# Pairing a minibinder with a peptidase strand edge

An exposed β-strand edge offers backbone hydrogen bonds to almost any strand that lines up beside it. The chemical problem is to make that pairing specific, with side chains that suit the surrounding mix of greasy patches, acids and arginines. Here the edge belongs to a peptidase M15A C-terminal domain-containing protein from Jonquetella, and the partner is an 82-residue minibinder. All structures and effects on binding come from computer prediction, not from measurement.

Target sequence: MTLVISDGMSKSAALAVSPACPCCGLDLTAPELDAAVKKLWERVGPLRITSGTRCPSHNRAVGGVPRSRHLRGRAVDVAADSGLLRAICRAAEECGFNQILPYQEKGYVHLGV

Starting binder: MSAAERLERAFERIAEALRESVTEIIFFESRGIFIIWLINGEYVEDLYDEYNDLKRELGSREADEAFVEFLRENGFEVEVVR

Here is the predicted structure of the unmutated complex.
């Protein structure tokens, strides 16, 4: 890590795990999630991860479901423009993600393992 | 309730959650993975996980085939990729 500051990421950290919970710093990123994200990054380039681990109160605050994989460090949200988003979703299927829920108009995809 | 009945209920709940909330569904047959393009509806996440748990009881391939057919019967376009 070299330039990642408040968001915790750098160019090298394109191999990196999802961000910690913004409200408390909790980071439960599972090894399987980390590996899948690294494979995806290798396939499609740097990823804009906007959500990773969420603590219970943060999950409720953002409208997350009660059993969200974000609560267990097993999901990330990745933001992208519509063309890149489609490419990310197609590549994710090969990278170990088994939960792929893109929200086209919101410009992100929920990826879980 | 039997596993088959629970699975059929899961189909109905997912289809209802997807109504007006989905734009595209792609099923990757070799991996048994759906990509579901959503407008909204984060609770699809919970319902899909419930489906995944249940289909192990009935044989995943048979359950996925039945789900694709159910979705098509309910007006959803599903692309199947091998």
């Amino acid at each position: 890590m070299t330039l990642v500051i408040s968001d915790g990421m750098s160019k090298s950290a394109a191999l990196a795990v999802s961000p910690a919970c913004p409200c408390c710093g909790l980071d439960l990123t599972a090894p399987e999630l980390d590996a899948a994200v690294k494979k995806l990054w290798e396939r499609v380039g740097p990823l804009r991860i906007t959500s990773g681990t969420r603590c219970p109160s943060h999950n409720r605050a953002v409208g997350g479901v009660p059993r969200s994989r974000h609560l267990r460090g097993r999901a990330v949200d990745v933001a992208a423009d519509s063309g890149l988003l489609r490419a990310i979703c197609r590549a994710a299927e090969e990278c170990g993600f088994n939960q792929i829920l893109p929200y086209q108009e919101k410009g992100y995809v929920h990826l879980g393992v | 309730m039997s596993a088959a009945e629970r699975l059929e209920r899961a189909f109905e709940r997912i289809a209802e959650a997807l109504r007006e909330s989905v734009t595209e569904i792609i099923f990757f047959e070799s991996r048994g993975i759906f990509i579901i393009w959503l407008i909204n509806g984060e609770y699809v996440e919970d319902l899909y996980d419930e489906y995944n748990d249940l289909k192990r009881e009935l044989g995943s391939r048979e359950a996925d085939e039945a789900f694709v057919e159910f979705l098509r019967e309910n007006g959803f376009e599903v692309e199947v990729v091998r």

At the start, the binder's second strand pairs with the target's strand around Ile100 and Pro102. On one side, the binder meets a target helix carrying Arg86 and Glu93. On the other, its second helix lies against the target loop around Val65. Each mutant is built from and compared with the template, meaning the best design up to that point.

## The pairing strand and its flanks

Ile39→Ala is predicted to diminish binding sharply. Ile39 sits in the binder loop just after the pairing strand and only grazes the target's Tyr103, Glu105 and Lys106. With alanine, the binder has no reliable placement on the target. Such light contacts do not explain so large a loss.

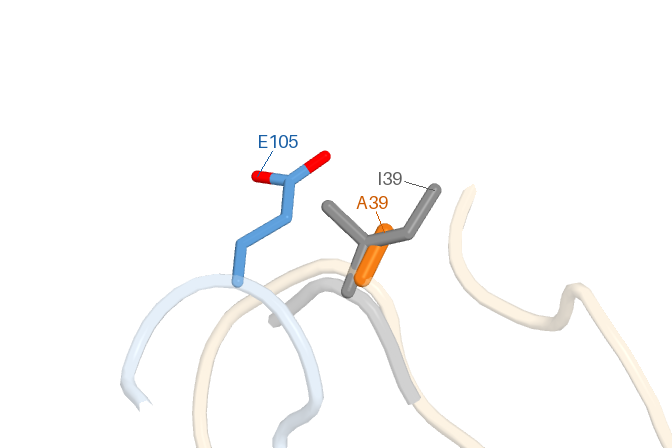
Ile39→Ala beside target Glu105, with the old side chain in gray, the new one in orange and target residues in blue. The close-ups each come from a single predicted structure, whose polar contacts are dashed; a bond that most other predictions lack is treated as absent in the text.

The double mutant Trp37→Val/Asp46→Tyr is also expected to diminish binding greatly. Trp37, on the pairing strand, spreads across the target's Leu85, Arg86, Cys89, Pro102 and Gln104, while Asp46, on the second helix, rests against target Val65. Valine probably cannot cover what the broad indole ring does, but the mutant's docking is uncertain and either replacement could be responsible.

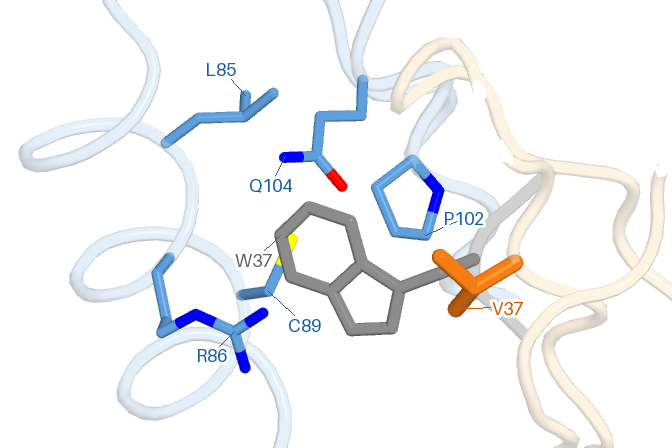
Trp37→Val, laid onto the template's pose, with target Leu85, Arg86, Cys89, Pro102 and Gln104.

With Glu24→Arg, predicted binding diminishes. Glu24, on the binder's first strand, forms a salt bridge with target Arg86. No trustworthy complex emerges for the mutant, but reversing the charge would plausibly turn that attraction into repulsion.

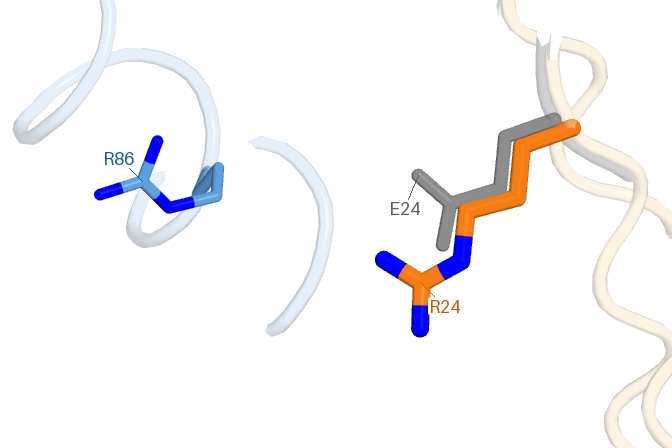
Glu24→Arg near target Arg86.

Arg31→Asp is predicted to diminish binding severely. From the loop before the pairing strand, Arg31 lies against the target's Glu93 and Glu94 and forms a salt bridge with Glu93. The mutant finds no dependable position, perhaps because aspartate brings negative charge to an already acidic patch.

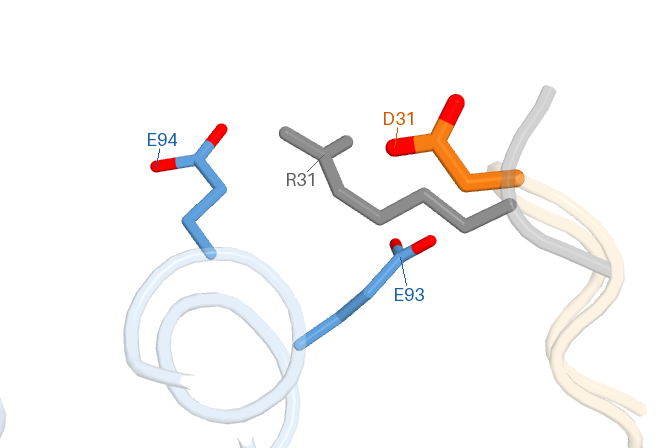
Arg31→Asp with target Glu93 and Glu94.

Ile39→Tyr brings a steep fall in predicted binding, and again the complex cannot be modelled with confidence. Both a smaller and a larger side chain thus fare badly at a position that hardly meets the target. Isoleucine may help shape the binder's own loop, although the contacts cannot establish that.

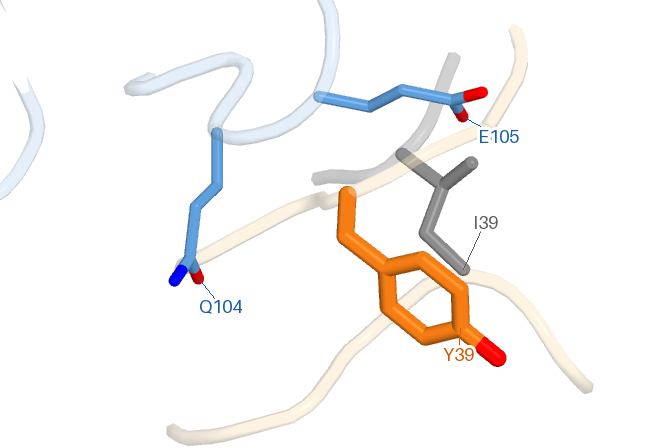
Ile39→Tyr near target Gln104 and Glu105.

Ile36→Val is predicted to diminish binding heavily. Ile36 lies in the pairing strand, where its backbone hydrogen-bonds to that of target Ile100 and its side chain leans on target Leu101. The mutant's binding mode is unresolved. Valine normally suits strands well, so the likelier problem is that it is too short to pack as isoleucine does.

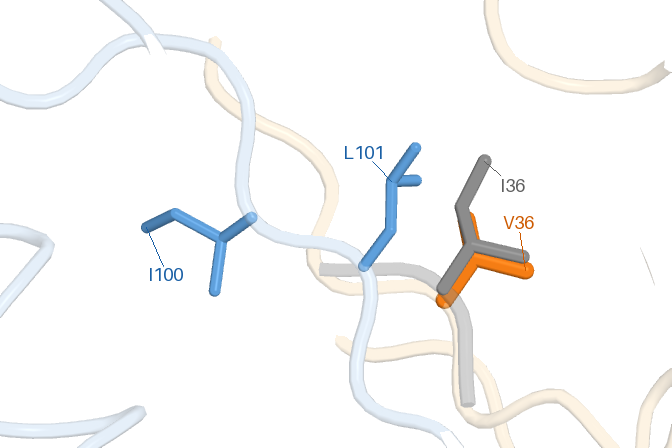
Ile36→Val with target Ile100 and Leu101.

## The second helix and the strand beside it

Asn52→Asp is predicted to boost binding. Asn52, on the binder's second helix, has no lasting target contact, whereas aspartate forms a salt bridge with target Arg69. Binder Glu45 also gains packing and a hydrogen bond with target Ser68, while the backbone bond between binder Leu38 and target Gln104 disappears. Adding charge with little change in shape seems to suit this arginine-rich loop. The mutant becomes the template.

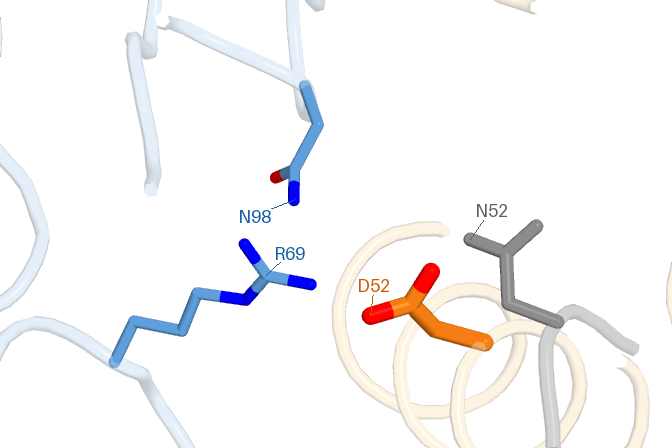
Asn52→Asp with target Arg69 and Asn98.

For Ile33→Thr/Glu79→Asp, the prediction is a boost in binding. Early in the pairing strand, Ile33 touches target Glu93, and threonine keeps that contact while adding the target's Asn98 and Ile100. Glu79, on the third strand, only brushes target Arg90, and aspartate makes no persistent contact. Elsewhere, the backbone bond from binder Leu38 to target Gln104 returns, and binder Arg31 loses its packing against target Glu93.

A small, polar, β-branched residue may fit this partly polar corner better, but the two replacements are not tested separately. Both are carried forward.

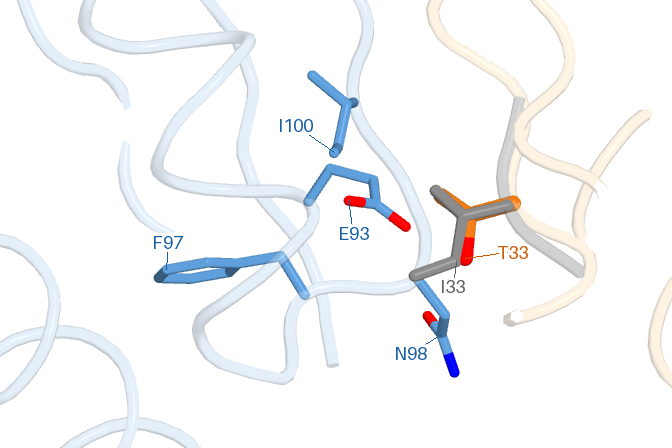
Ile33→Thr with target Glu93, Phe97, Asn98 and Ile100.

Trp37→Phe/Asn40→Gly is expected to diminish binding. Phenylalanine touches the target's Arg86, Pro102 and Gln104 but gives up tryptophan's contacts with Leu85 and Cys89. Loop position 40 skims target Tyr103 and Lys106 with either residue. Binder Thr33 also loses target Ile100, while binder Arg31 again rests on target Glu93. The smaller ring is a reasonable suspect, though this mutant alone cannot assign the cause.

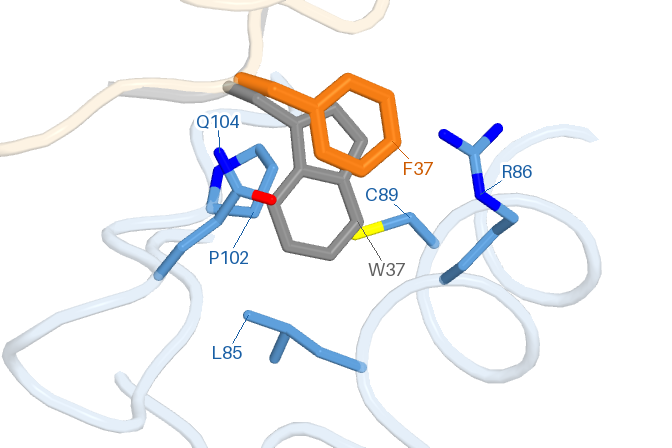
Trp37→Phe with target Leu85, Arg86, Cys89, Pro102 and Gln104.

Predicted binding gets a boost from Asp49→Asn. In the template, Asp49 on the second helix lies against target Arg69 and forms salt bridges with it and with Arg72. Asparagine instead settles against target Arg67 and hydrogen-bonds to that residue's backbone and to target Gln99.

An amide can donate hydrogen bonds as well as accept them, which a carboxylate cannot. With binder Asp52 already available to pair with Arg69, that versatility may be worth more than another negative charge. Asn49 joins the template.

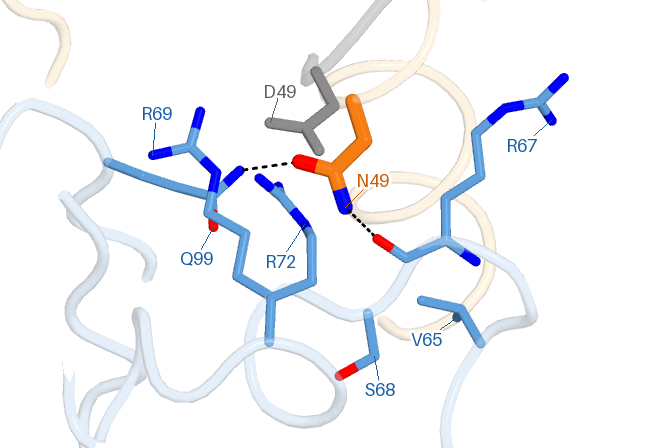
Asp49→Asn with target Val65, Arg67, Ser68, Arg69, Arg72 and Gln99.

Ile36→Leu/Tyr48→Leu is predicted to boost binding. Leu36 preserves both the backbone bond to target Ile100 and the packing on target Leu101. On the second helix, Tyr48 makes only glancing contact with the target's Asn98 and Gln99, but Leu48 reaches Leu101. The leucines may together enclose that hydrophobic side chain more snugly, although their individual contributions are unknown. The template takes both.

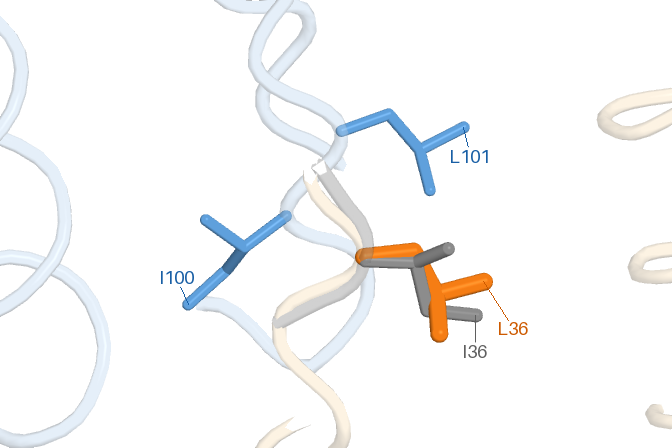
Ile36→Leu with target Ile100 and Leu101.

## Along the pairing strand and into the next loop

Leu38→Phe/Asn40→Gly is predicted to diminish binding strongly. Leu38, on the pairing strand, nestles against the target's Leu101 and Tyr103 and makes a backbone hydrogen bond with Pro102. Phenylalanine keeps these contacts and adds a backbone bond to target Gln104, while Gly40 loses the faint contact with target Lys106. Binder Ile39 and Glu45 also gain contacts with target Glu105 and Ser68, respectively. Little in this pattern accounts for the decline.

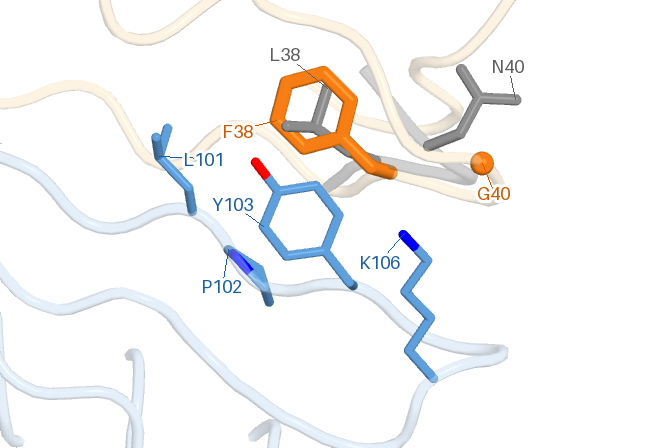
Leu38→Phe/Asn40→Gly with target Leu101, Pro102, Tyr103 and Lys106.

On the current template, Trp37→Phe/Asn40→Gly is expected to diminish binding by a wide margin. Phenylalanine retains the target's Arg86, Cys89 and Pro102 but loses Leu85 and Gln104. Gly40 just reaches target Tyr103, and binder Glu45 no longer rests on target His110. On both templates phenylalanine misses Leu85, which suggests that it cannot span the surface that tryptophan does.

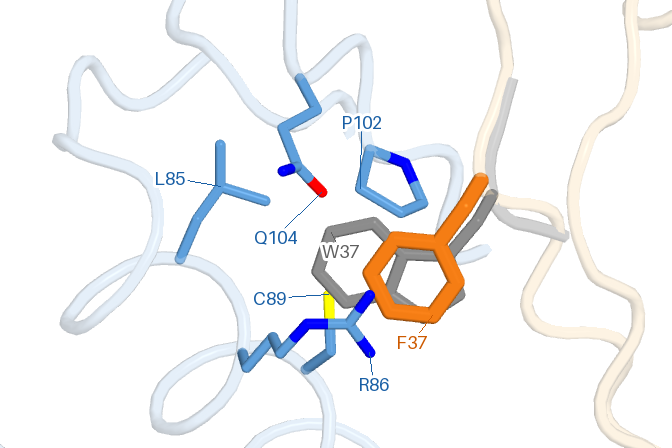
Trp37→Phe against target Leu85, Arg86, Cys89, Pro102 and Gln104.

By itself, Leu38→Phe greatly diminishes predicted binding, so it needs no help from Gly40 to do harm. The ring again keeps leucine's contacts, and the backbone bond to target Gln104 appears. Binder Ile39 gains target Glu105 and the backbone of binder Gly41 bonds to target Tyr103, while binder Glu45 loses its packing on target His110. A rigid ring may sit awkwardly between Leu101 and Tyr103, but the contacts show no clear cause. Extra hydrogen bonds evidently do not guarantee a better design.

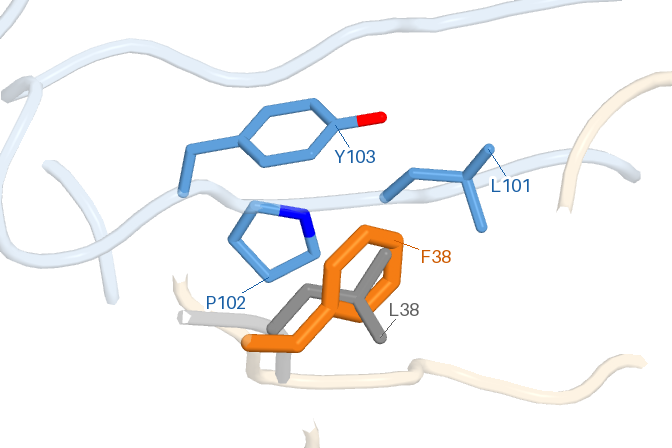
Leu38→Phe with target Leu101, Pro102 and Tyr103.

Leu38→Phe/Val44→Asn is likewise predicted to diminish binding drastically. Val44, on the second helix, has no stable contact with the target, and this mutant cannot be placed with any certainty. Phe38 is already costly alone, so all that can be said of Asn44 is that it does not rescue it.

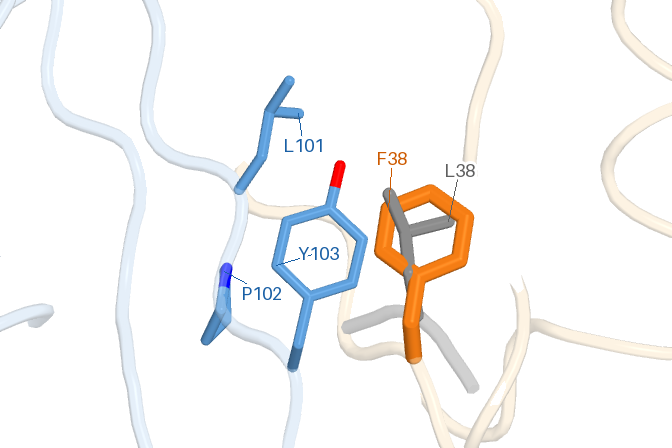
Leu38→Phe beside target Leu101, Pro102 and Tyr103.

Leu36→Phe leaves predicted binding essentially unchanged. Phenylalanine maintains the backbone bond to target Ile100 and the packing on target Leu101, and binder Leu38 gains the backbone bond to target Gln104. Position 36 seems to need a hydrophobic side chain longer than valine, with some freedom in its shape. The template keeps leucine.

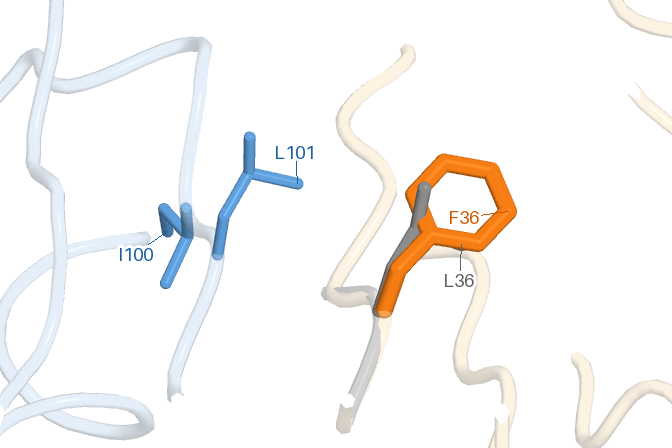
Leu36→Phe with target Ile100 and Leu101.

A large drop in binding is predicted for Trp37→Phe/Leu38→Phe. Phe37 loses the target's Leu85 and Gln104, while Phe38 holds leucine's contacts and adds the backbone bond to Gln104. Binder Thr33 also loses its contact with target Ile100, and binder Asn49 its hydrogen bond to target Arg69. Enlarging one side chain apparently does not make up for shrinking its neighbour, which points to the opposite face of the strand.

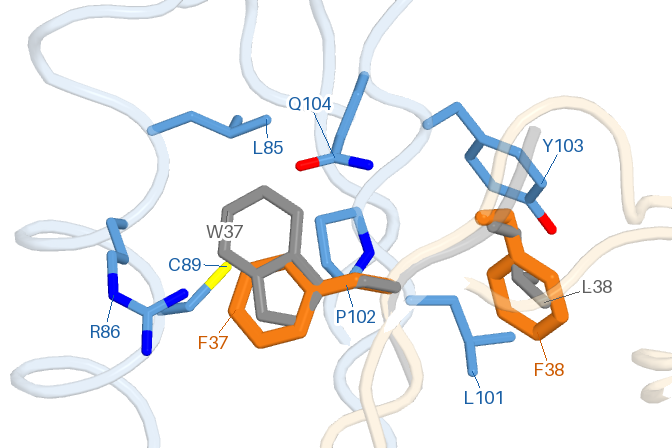
Trp37→Phe/Leu38→Phe with target Leu85, Arg86, Cys89, Leu101, Pro102, Tyr103 and Gln104.

Thr33→Tyr is expected to diminish binding substantially. Tyrosine meets the same target residues as threonine, namely Glu93, Asn98 and Ile100, so the contacts alone do not explain the loss. One inference, consistent with threonine doing well in place of isoleucine, is that this corner has little room for bulk.

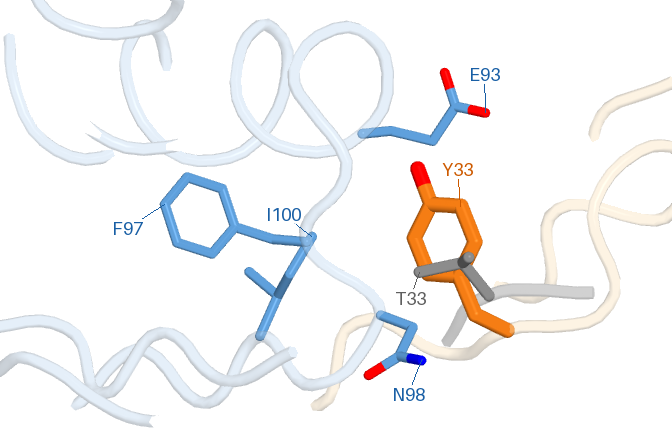
Thr33→Tyr with target Glu93, Phe97, Asn98 and Ile100.

Asn40→Gly alone makes no appreciable difference to predicted binding. Glycine still skims target Tyr103 but no longer Lys106, while binder Leu38 gains the backbone bond to target Gln104 and binder Ile39 touches target Glu105. The template keeps asparagine. This neutral result points to the phenylalanines as the main liability in the double mutants containing Gly40.

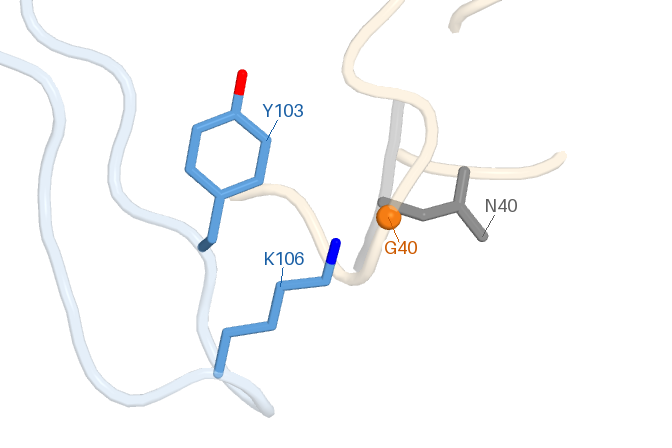
Asn40→Gly near target Tyr103 and Lys106.

## The whole interface

The best design carries Ile33→Thr/Ile36→Leu/Tyr48→Leu/Asp49→Asn/Asn52→Asp/Glu79→Asp. It is predicted to bind far better than the starting design, and its interface is modelled with confidence.

Final binder: MSAAERLERAFERIAEALRESVTEIIFFESRGTFILWLINGEYVEDLLNEYDDLKRELGSREADEAFVEFLRENGFEVDVVR

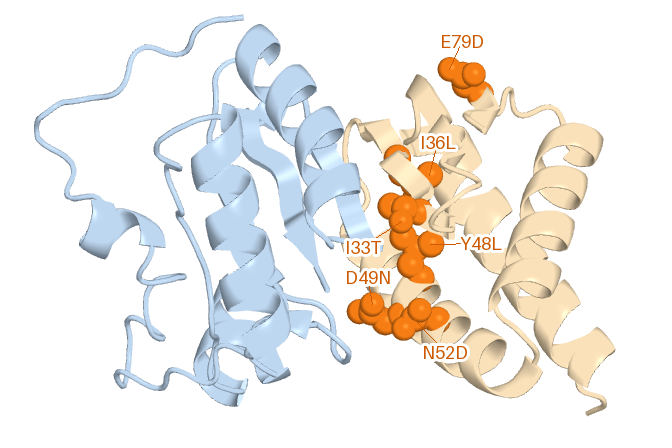
The final complex, with the target in pale blue, the binder in pale orange and the side chains that differ from the start as orange spheres.

The predictions favor a binder whose strand pairs with the target backbone at Ile100 and Pro102. On one face, binder Trp37 provides a broad ring reaching from target Leu85 to Gln104, alongside binder Ile35 on target Cys89, Ile100 and Pro102. On the other, binder leucines at 36, 38 and 48 gather around target Leu101. Position 36 also accepts phenylalanine, and position 33 appears to suit a compact residue such as threonine.

Around that core, the predictions favor complementary charges: binder Glu24 for target Arg86, binder Arg31 for target Glu93 and binder Asp52 for target Arg69. Binder position 49 does better with a neutral amide that can bond to the target's Arg67 backbone and Gln99. In the final model, binder Glu45 and Asp46 complete this flank by engaging target His110 and Arg67, respectively.

The changes that the predictions disfavor in the binder are charge reversals at 24 or 31, valine at 36, a smaller side chain at 37, and aromatic rings at 33 or 38. Ile39 is also best kept, even though it scarcely touches the target.